Scientist: The target is an SRPBCC domain-containing protein from Mucilaginibacter: MMINNEMIFTKDLPNKKINVVRDFAAPLADVWAAWTEPELLDQWWAPRPYRAETKIMDFREGGMWIYAMIGPQGDSTLCKELFKTIAVQDRITNAVSFCDEEYKDNPDFPVMYWNKGFEAKGDATTVNIEITFDSEADLQTIISMGFEEGFKMGMGNLDELLAK

The starting design is a 64-residue minibinder: MKRRPLTKEEREYIADFFREVFKKAQEEYGMSKEEIAKLKKKLLILYGETEAFKEIFKEVLDEL

The two are predicted to dock like this:
């Protein structure tokens, strides 16, 4: 019973942040790859019955990940992650937004600022994530849209991917 | 030859997901009916503004 698969999701509205902690039954290198390689991300990132399809992955500081979230009826929405800092197998900071076909942020939706940490725990890995927002209202918009529920589904997809 | 219909399994899966979303919006976040209507619009834009999703959202919101 060394791995707790339960996602810990904590909202801190006054400080405009969300904290997530999740353990994965896989070595650090495998978890890191799953969070950074587009062919792996495309397999687990989207909650079913949606799928992710990477358009651009420029994995470097100042680079970006552009992907489509494609629904079961063929409709799609574009998402963008702009990489700020990357410490290999340790930490990534990035800005996350919905975007248009020219990869410009959609101003109707908040930007999320992620700080993802990866820590080996024996043969397992803990991922801890701090997500911050420009305002409390932006945080409330994101959580009201089902972010926790969707992210939890993605975490389960990742368990399945890592068990292969 | 347009959009394929959702399977029964897909439809129920999606409906269950949004039941949780809208239930939390009302019960945990205290959103008014007006705020939930705005949320519905945003969700349709993100997840797909299709007749299937409009029907699902109507069903789920009628249950609140």
């Amino acid at each position: 019973m060394m791995i707790n698969n339960e996602m810990i999701f904590t909202k801190d509205l006054p400080n405009k942040k969300i904290n997530v902690v999740r353990d994965f039954a896989a070595p650090l290198a495998d978890v890191w790859a799953a969070w950074t390689e587009p062919e792996l991300l495309d397999q687990w990132w989207a909650p079913r019955p949606y799928r992710a399809e990477t358009k651009i992955m420029d994995f470097r500081e100042g680079g970006m990940w552009i992907y489509a979230m494609i629904g079961p009826q063929g409709d799609s929405t574009l998402c963008k992650e702009l990489f700020k800092t990357i410490a290999v197998q340790d930490r990534i900071t990035n800005a996350v937004s919905f975007c248009d076909e020219e990869y410009k942020d959609n101003p109707d939706f908040p930007v999320m600022y992620w700080n993802k940490g990866f820590e080996a725990k024996g043969d397992a890995t803990t991922v801890n994530i701090e997500i911050t927002f420009d305002s409390e209202a932006d945080l409330q918009t994101i959580i009201s849209m089902g972010f926790e529920e969707g992210f939890k589904m993605g975490m389960g997809n990742l368990d399945e991917l890592l068990a292969k | 030859m347009k959009r394929r219909p959702l399977t029964k399994e897909e439809r129920e899966y999606i409906a269950d997901f949004f039941r949780e979303v809208f239930k939390k919006a009302q019960e945990e976040y205290g959103m008014s009916k007006e705020e939930i209507a705005k949320l519905k619009k945003k969700l349709l834009i993100l997840y797909g503004e299709t007749e299937a999703f409009k029907e699902i959202f109507k069903e789920v919101l009628d249950e609140l």

Where do they meet?

Colleague: The binder's first helix runs past the target's Pro49 and Glu149, its second helix covers the target's Phe98, Phe109 and Met145, and its N-terminal loop lies along the target's Pro72 and Gln73. Every structure and outcome here is a prediction, with no measured affinity behind it.

Scientist: What happens with Phe53 to Ile, in the binder's third helix?

Colleague: Predicted affinity decreases sharply. Phe53 rests against the target's Tyr50, but the variant cannot be placed reliably, so its contacts offer no explanation.

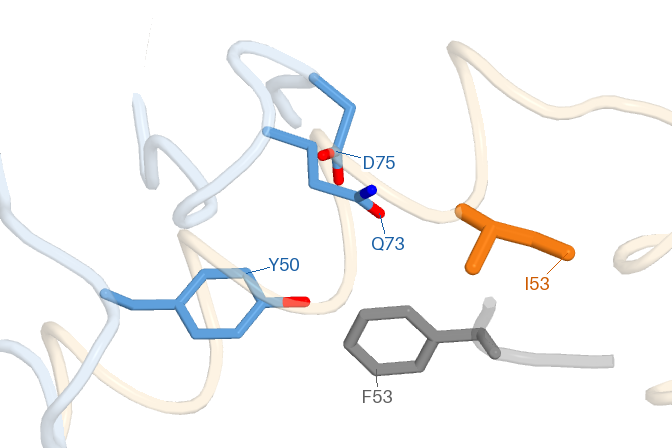
Phe53 to Ile, overlaid on the parent's pose near target Tyr50, Gln73 and Asp75, with the old side chain gray, the new orange and target residues blue. Dashes in these pictures mark polar contacts in a single prediction; the text counts only contacts that most of the models share.

Scientist: And Leu46 to Val, in the second helix?

Colleague: Predicted binding is improved, making this the parent sequence. Valine keeps the backbone hydrogen bond to the target's Thr77 and the contacts with Phe98 and Phe109, and adds Met145. The binder's Ile45 and Tyr47 gain hydrogen bonds too, so the shorter side chain may let the helix settle closer.

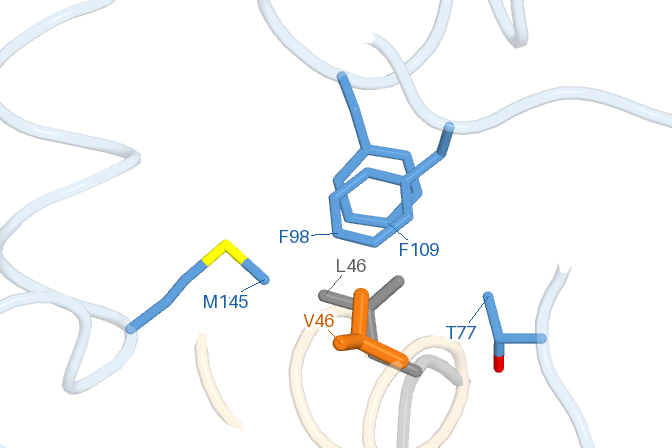
Leu46 to Val, with target Thr77, Phe98, Phe109 and Met145.

Scientist: What about Thr50 to Asp, in the loop after that helix?

Colleague: It is predicted to bind far more weakly. Both residues hydrogen-bond to the target's Gln73, but aspartate puts a negative charge beside the target's Asp75. Repulsion is the likely cause, and the new hydrogen bonds from binder Ile45 and Tyr47 disappear.

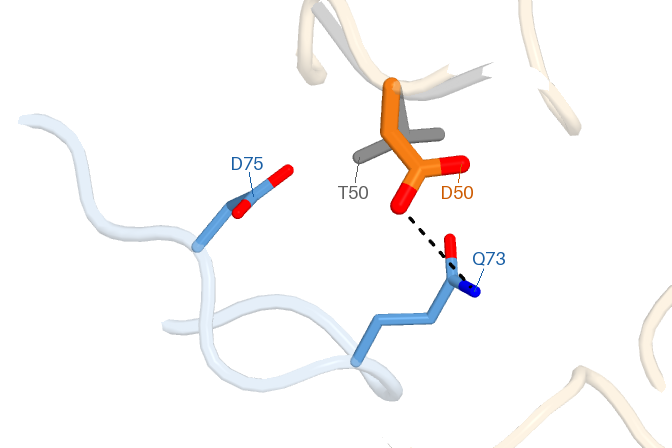
Thr50 to Asp, with target Gln73 and Asp75.

Scientist: How does Tyr13 to Glu fare, in the first helix?

Colleague: Predicted binding is essentially unchanged, and the parent sequence stays. Tyrosine leans on the target's Pro49 and Met153, while glutamate only grazes Pro49. The binder's Glu10 picks up Pro49, which may compensate.

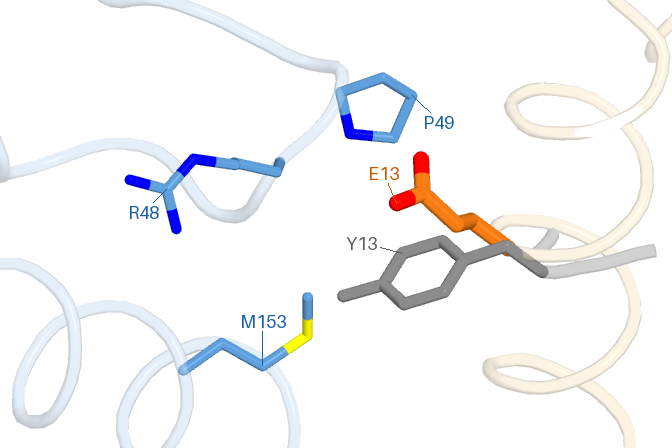
Tyr13 to Glu, with target Arg48, Pro49 and Met153.

Scientist: Suppose Lys42 to Ile comes with Phe53 to Met?

Colleague: Predicted affinity decreases. Isoleucine still meets the target's Phe109 and Met145, but loses Thr141 and cannot make lysine's hydrogen bond to the Asp108 backbone. Met53, like phenylalanine in this parent, only brushes the target's Tyr50. Either substitution could be responsible.

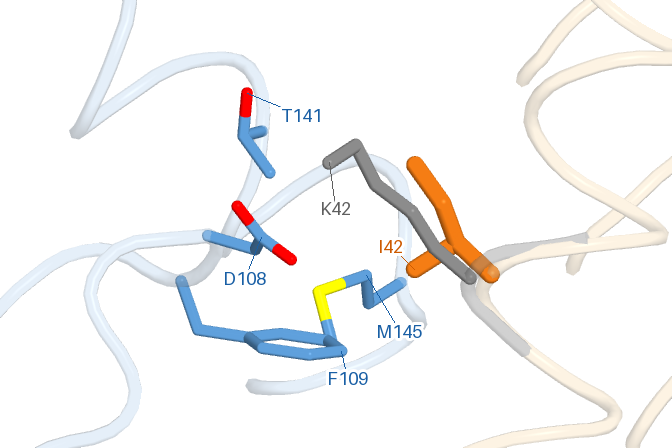
Lys42 to Ile, with target Asp108, Phe109, Thr141 and Met145.

Scientist: What does Lys24 to Val do, in the first helix?

Colleague: Predicted binding is greatly reduced. Lysine forms a salt bridge with the target's Glu149, whereas short, uncharged valine makes no lasting contact. The bridge from binder Glu28 to target Lys11 also goes, suggesting that Lys24 anchors this stretch.

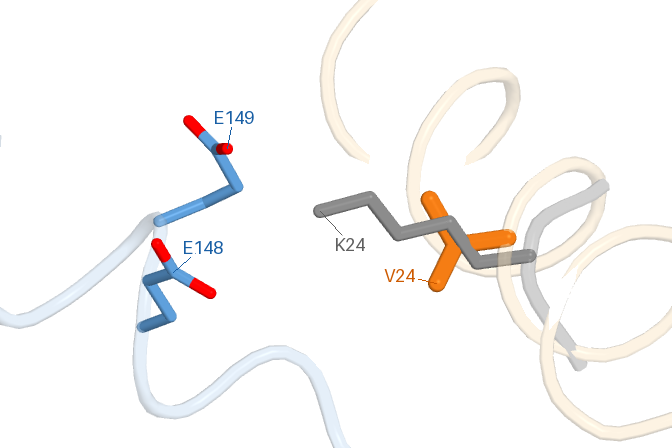
Lys24 to Val, with target Glu148 and Glu149.

Scientist: Next, Arg3 to Glu with Leu39 to Ser?

Colleague: The pair is predicted to bind much more weakly. Glu3 still touches the target's Gln73, but loses arginine's hydrogen bond to that backbone and its contact with Asp75. In the second helix, Ser39 gives up leucine's hold on the target's Ser144 and Met145. This round cannot separate the two effects.

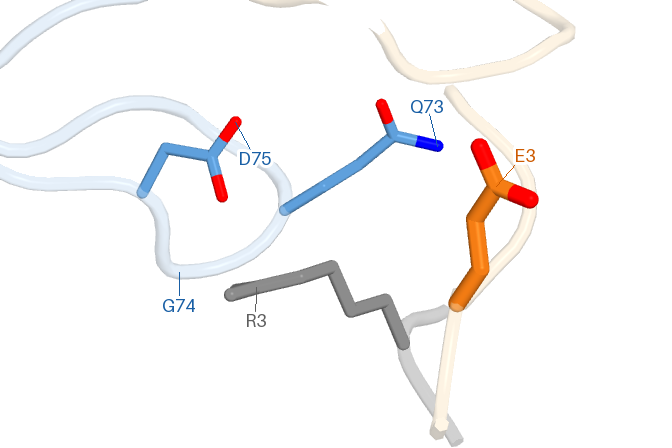
Arg3 to Glu, with target Gln73, Gly74 and Asp75.

Scientist: And Arg3 to Thr with Lys42 to Tyr?

Colleague: Predicted affinity decreases steeply. Thr3 touches the target's Gln73 without hydrogen-bonding to it. Tyr42 retains only the target's Phe109, dropping Asp108, Thr141 and Met145. Long, positive side chains may suit both positions, though neither substitution is isolated.

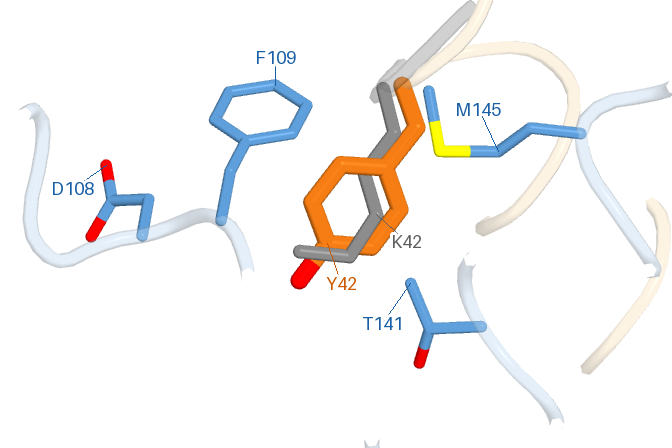
Lys42 to Tyr, with target Asp108, Phe109, Thr141 and Met145.

Scientist: What comes of Leu39 to Ile plus Gly48 to His?

Colleague: Predicted binding is severely reduced. In the parent sequence, Leu39 contacts the target's Ser144 and Met145, and Gly48 skims the target's Tyr50 and Asp75 from a loop. Histidine might crowd that loop, or isoleucine fit poorly, but the variant's placement is too uncertain to tell.

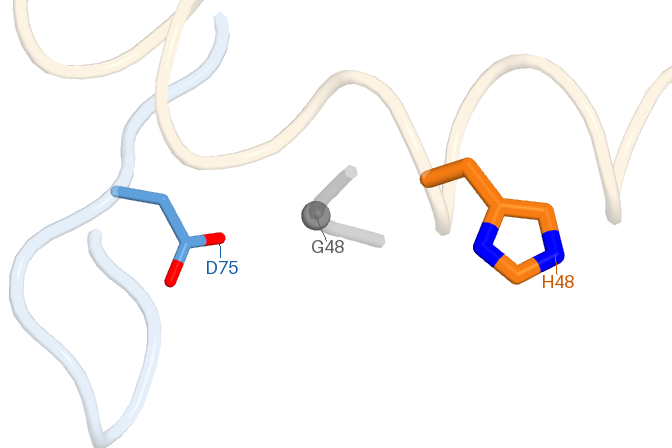
Gly48 to His, overlaid on the parent's pose near target Asp75.

Scientist: How about Tyr13 to Val with Glu49 to Asp?

Colleague: Predicted affinity increases, and both carry forward into the parent sequence. Val13 loses the target's Met153 and only lightly touches Arg48 and Pro49. Asp49 gains a backbone hydrogen bond to the target's Asp75, where glutamate had no persistent contact, and binder Arg3 now forms a salt bridge with Asp75. Those polar links may help, but the credit belongs to the pair.

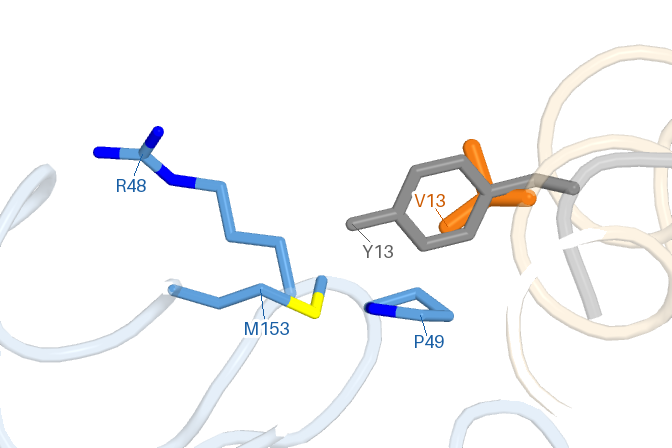
Tyr13 to Val, with target Arg48, Pro49 and Met153.

Scientist: What about Leu39 to Ser alone?

Colleague: It is predicted to bind far more weakly. Small, polar serine abandons the target's Ser144 and Met145, and binder Phe17 slips off the target's Gly150 and Met153. Leucine's hydrophobic bulk seems important, and losing it could account for the earlier result with Arg3 to Glu.

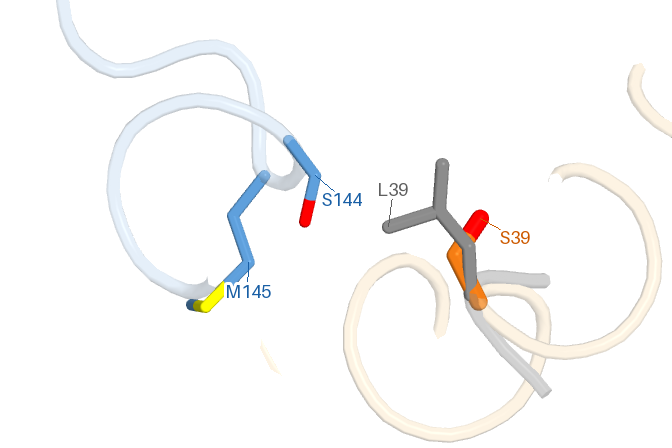
Leu39 to Ser, with target Ser144 and Met145.

Scientist: And Pro5 to Lys, in the N-terminal loop?

Colleague: Predicted affinity holds roughly steady, so proline stays. Either residue just grazes the target's Gln73. The backbone hydrogen bond from binder Asp49 disappears at no evident cost.

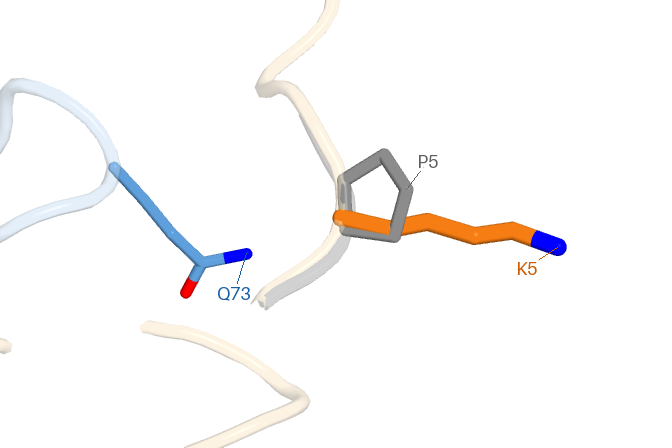
Pro5 to Lys, with target Gln73.

Scientist: What does Gln26 to Lys do, in the first helix?

Colleague: Predicted binding is about the same, and the parent sequence is kept. Neither side chain engages the target, so the added charge has no obvious partner. Contacts elsewhere shift both ways.

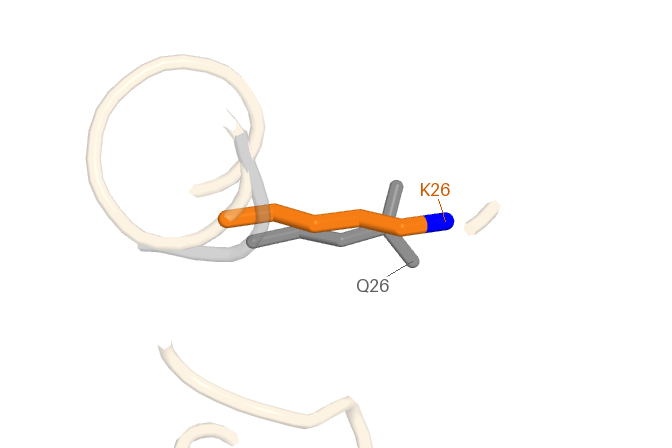
Gln26 to Lys, with no target residue close enough to draw.

Scientist: And Phe17 to Pro, in the same helix?

Colleague: Predicted affinity decreases. The ring spreads across the target's Gly146, Glu149, Gly150 and Met153, while proline reaches only Met153. Glycines leave room for a broad ring to lie close, and proline, lacking a backbone NH, may also distort the helix.

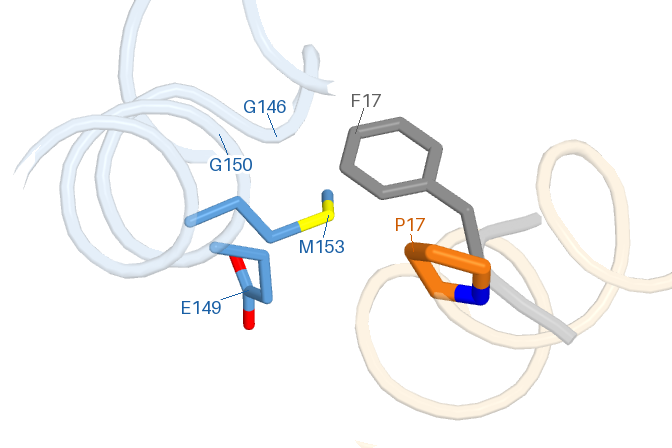
Phe17 to Pro, with target Gly146, Glu149, Gly150 and Met153.

Scientist: What happens with Leu6 to Ser?

Colleague: Predicted binding is reduced. Leucine covers the target's Pro72 and Gln73, and serine keeps only Pro72. Binder Arg3 loses its salt bridge and Arg4 its backbone hydrogen bond to Gln73, so leucine probably steadies the N-terminal loop.

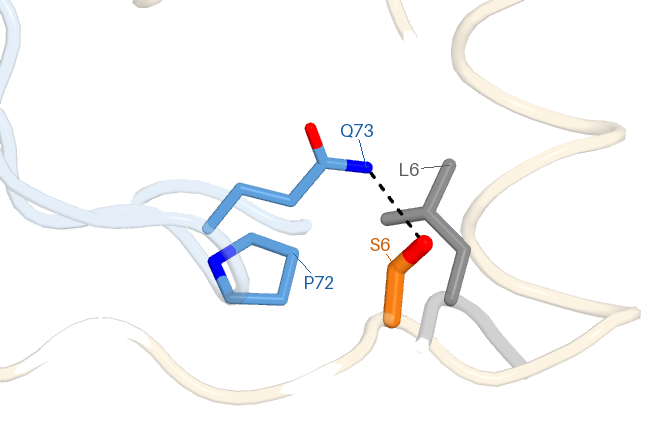
Leu6 to Ser, with target Pro72 and Gln73.

Scientist: And Phe53 to Ile on the current parent sequence?

Colleague: This time it is predicted to bind more tightly, and it is kept. Isoleucine has less contact with the target's Tyr50 than phenylalanine, but binder Ile14 now reaches that ring, Val13 settles against the target's Pro49, and Tyr47 meets the target's Met69. That may outweigh losing the links from Arg3 and Asp49 to the target's Asp75. The substitution's effect evidently depends on the surrounding sequence, though the contacts don't fully explain the reversal.

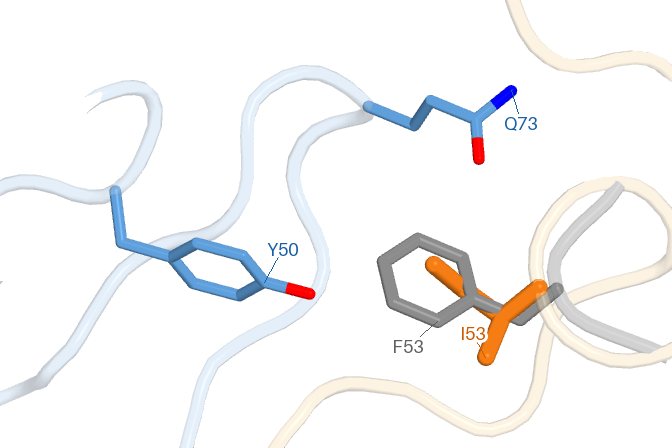
Phe53 to Ile, with target Tyr50 and Gln73.

Scientist: Which design is best overall?

Colleague: That one, combining Tyr13 to Val, Leu46 to Val, Glu49 to Asp and Phe53 to Ile. Its modelled interface is confident, and its predicted binding is greatly improved over the start.

Its sequence is: MKRRPLTKEEREVIADFFREVFKKAQEEYGMSKEEIAKLKKKLLIVYGDTEAIKEIFKEVLDEL

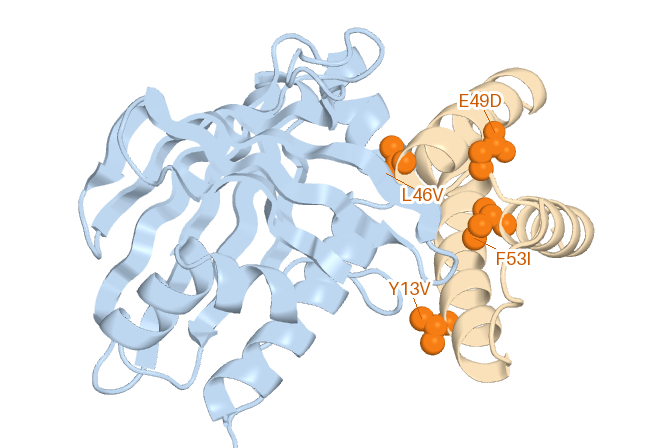
The final complex, with the target pale blue, the binder pale orange and side chains that differ from the start as orange spheres.

Scientist: So what does this target want from a binder?

Colleague: The predictions favor hydrophobic side chains over the target's Phe98, Phe109 and Met145, particularly compact Val46 and bulkier Leu39. They also favor a broad ring at binder position 17 and leucine at 6. Lys24 supplies a positive charge for the target's Glu148 and Glu149, while neutral Thr50 hydrogen-bonds to the target's Gln73. Arg3 and Lys42 look worth keeping, though their substitutions only come in pairs.

Binder positions 5, 13 and 26 tolerate the changes tried, and isoleucine at 53 is favored only alongside the other retained substitutions. The predictions argue against an acid at 50 beside the target's Asp75, serine at 6 or 39, proline at 17, and losing the charge at 24.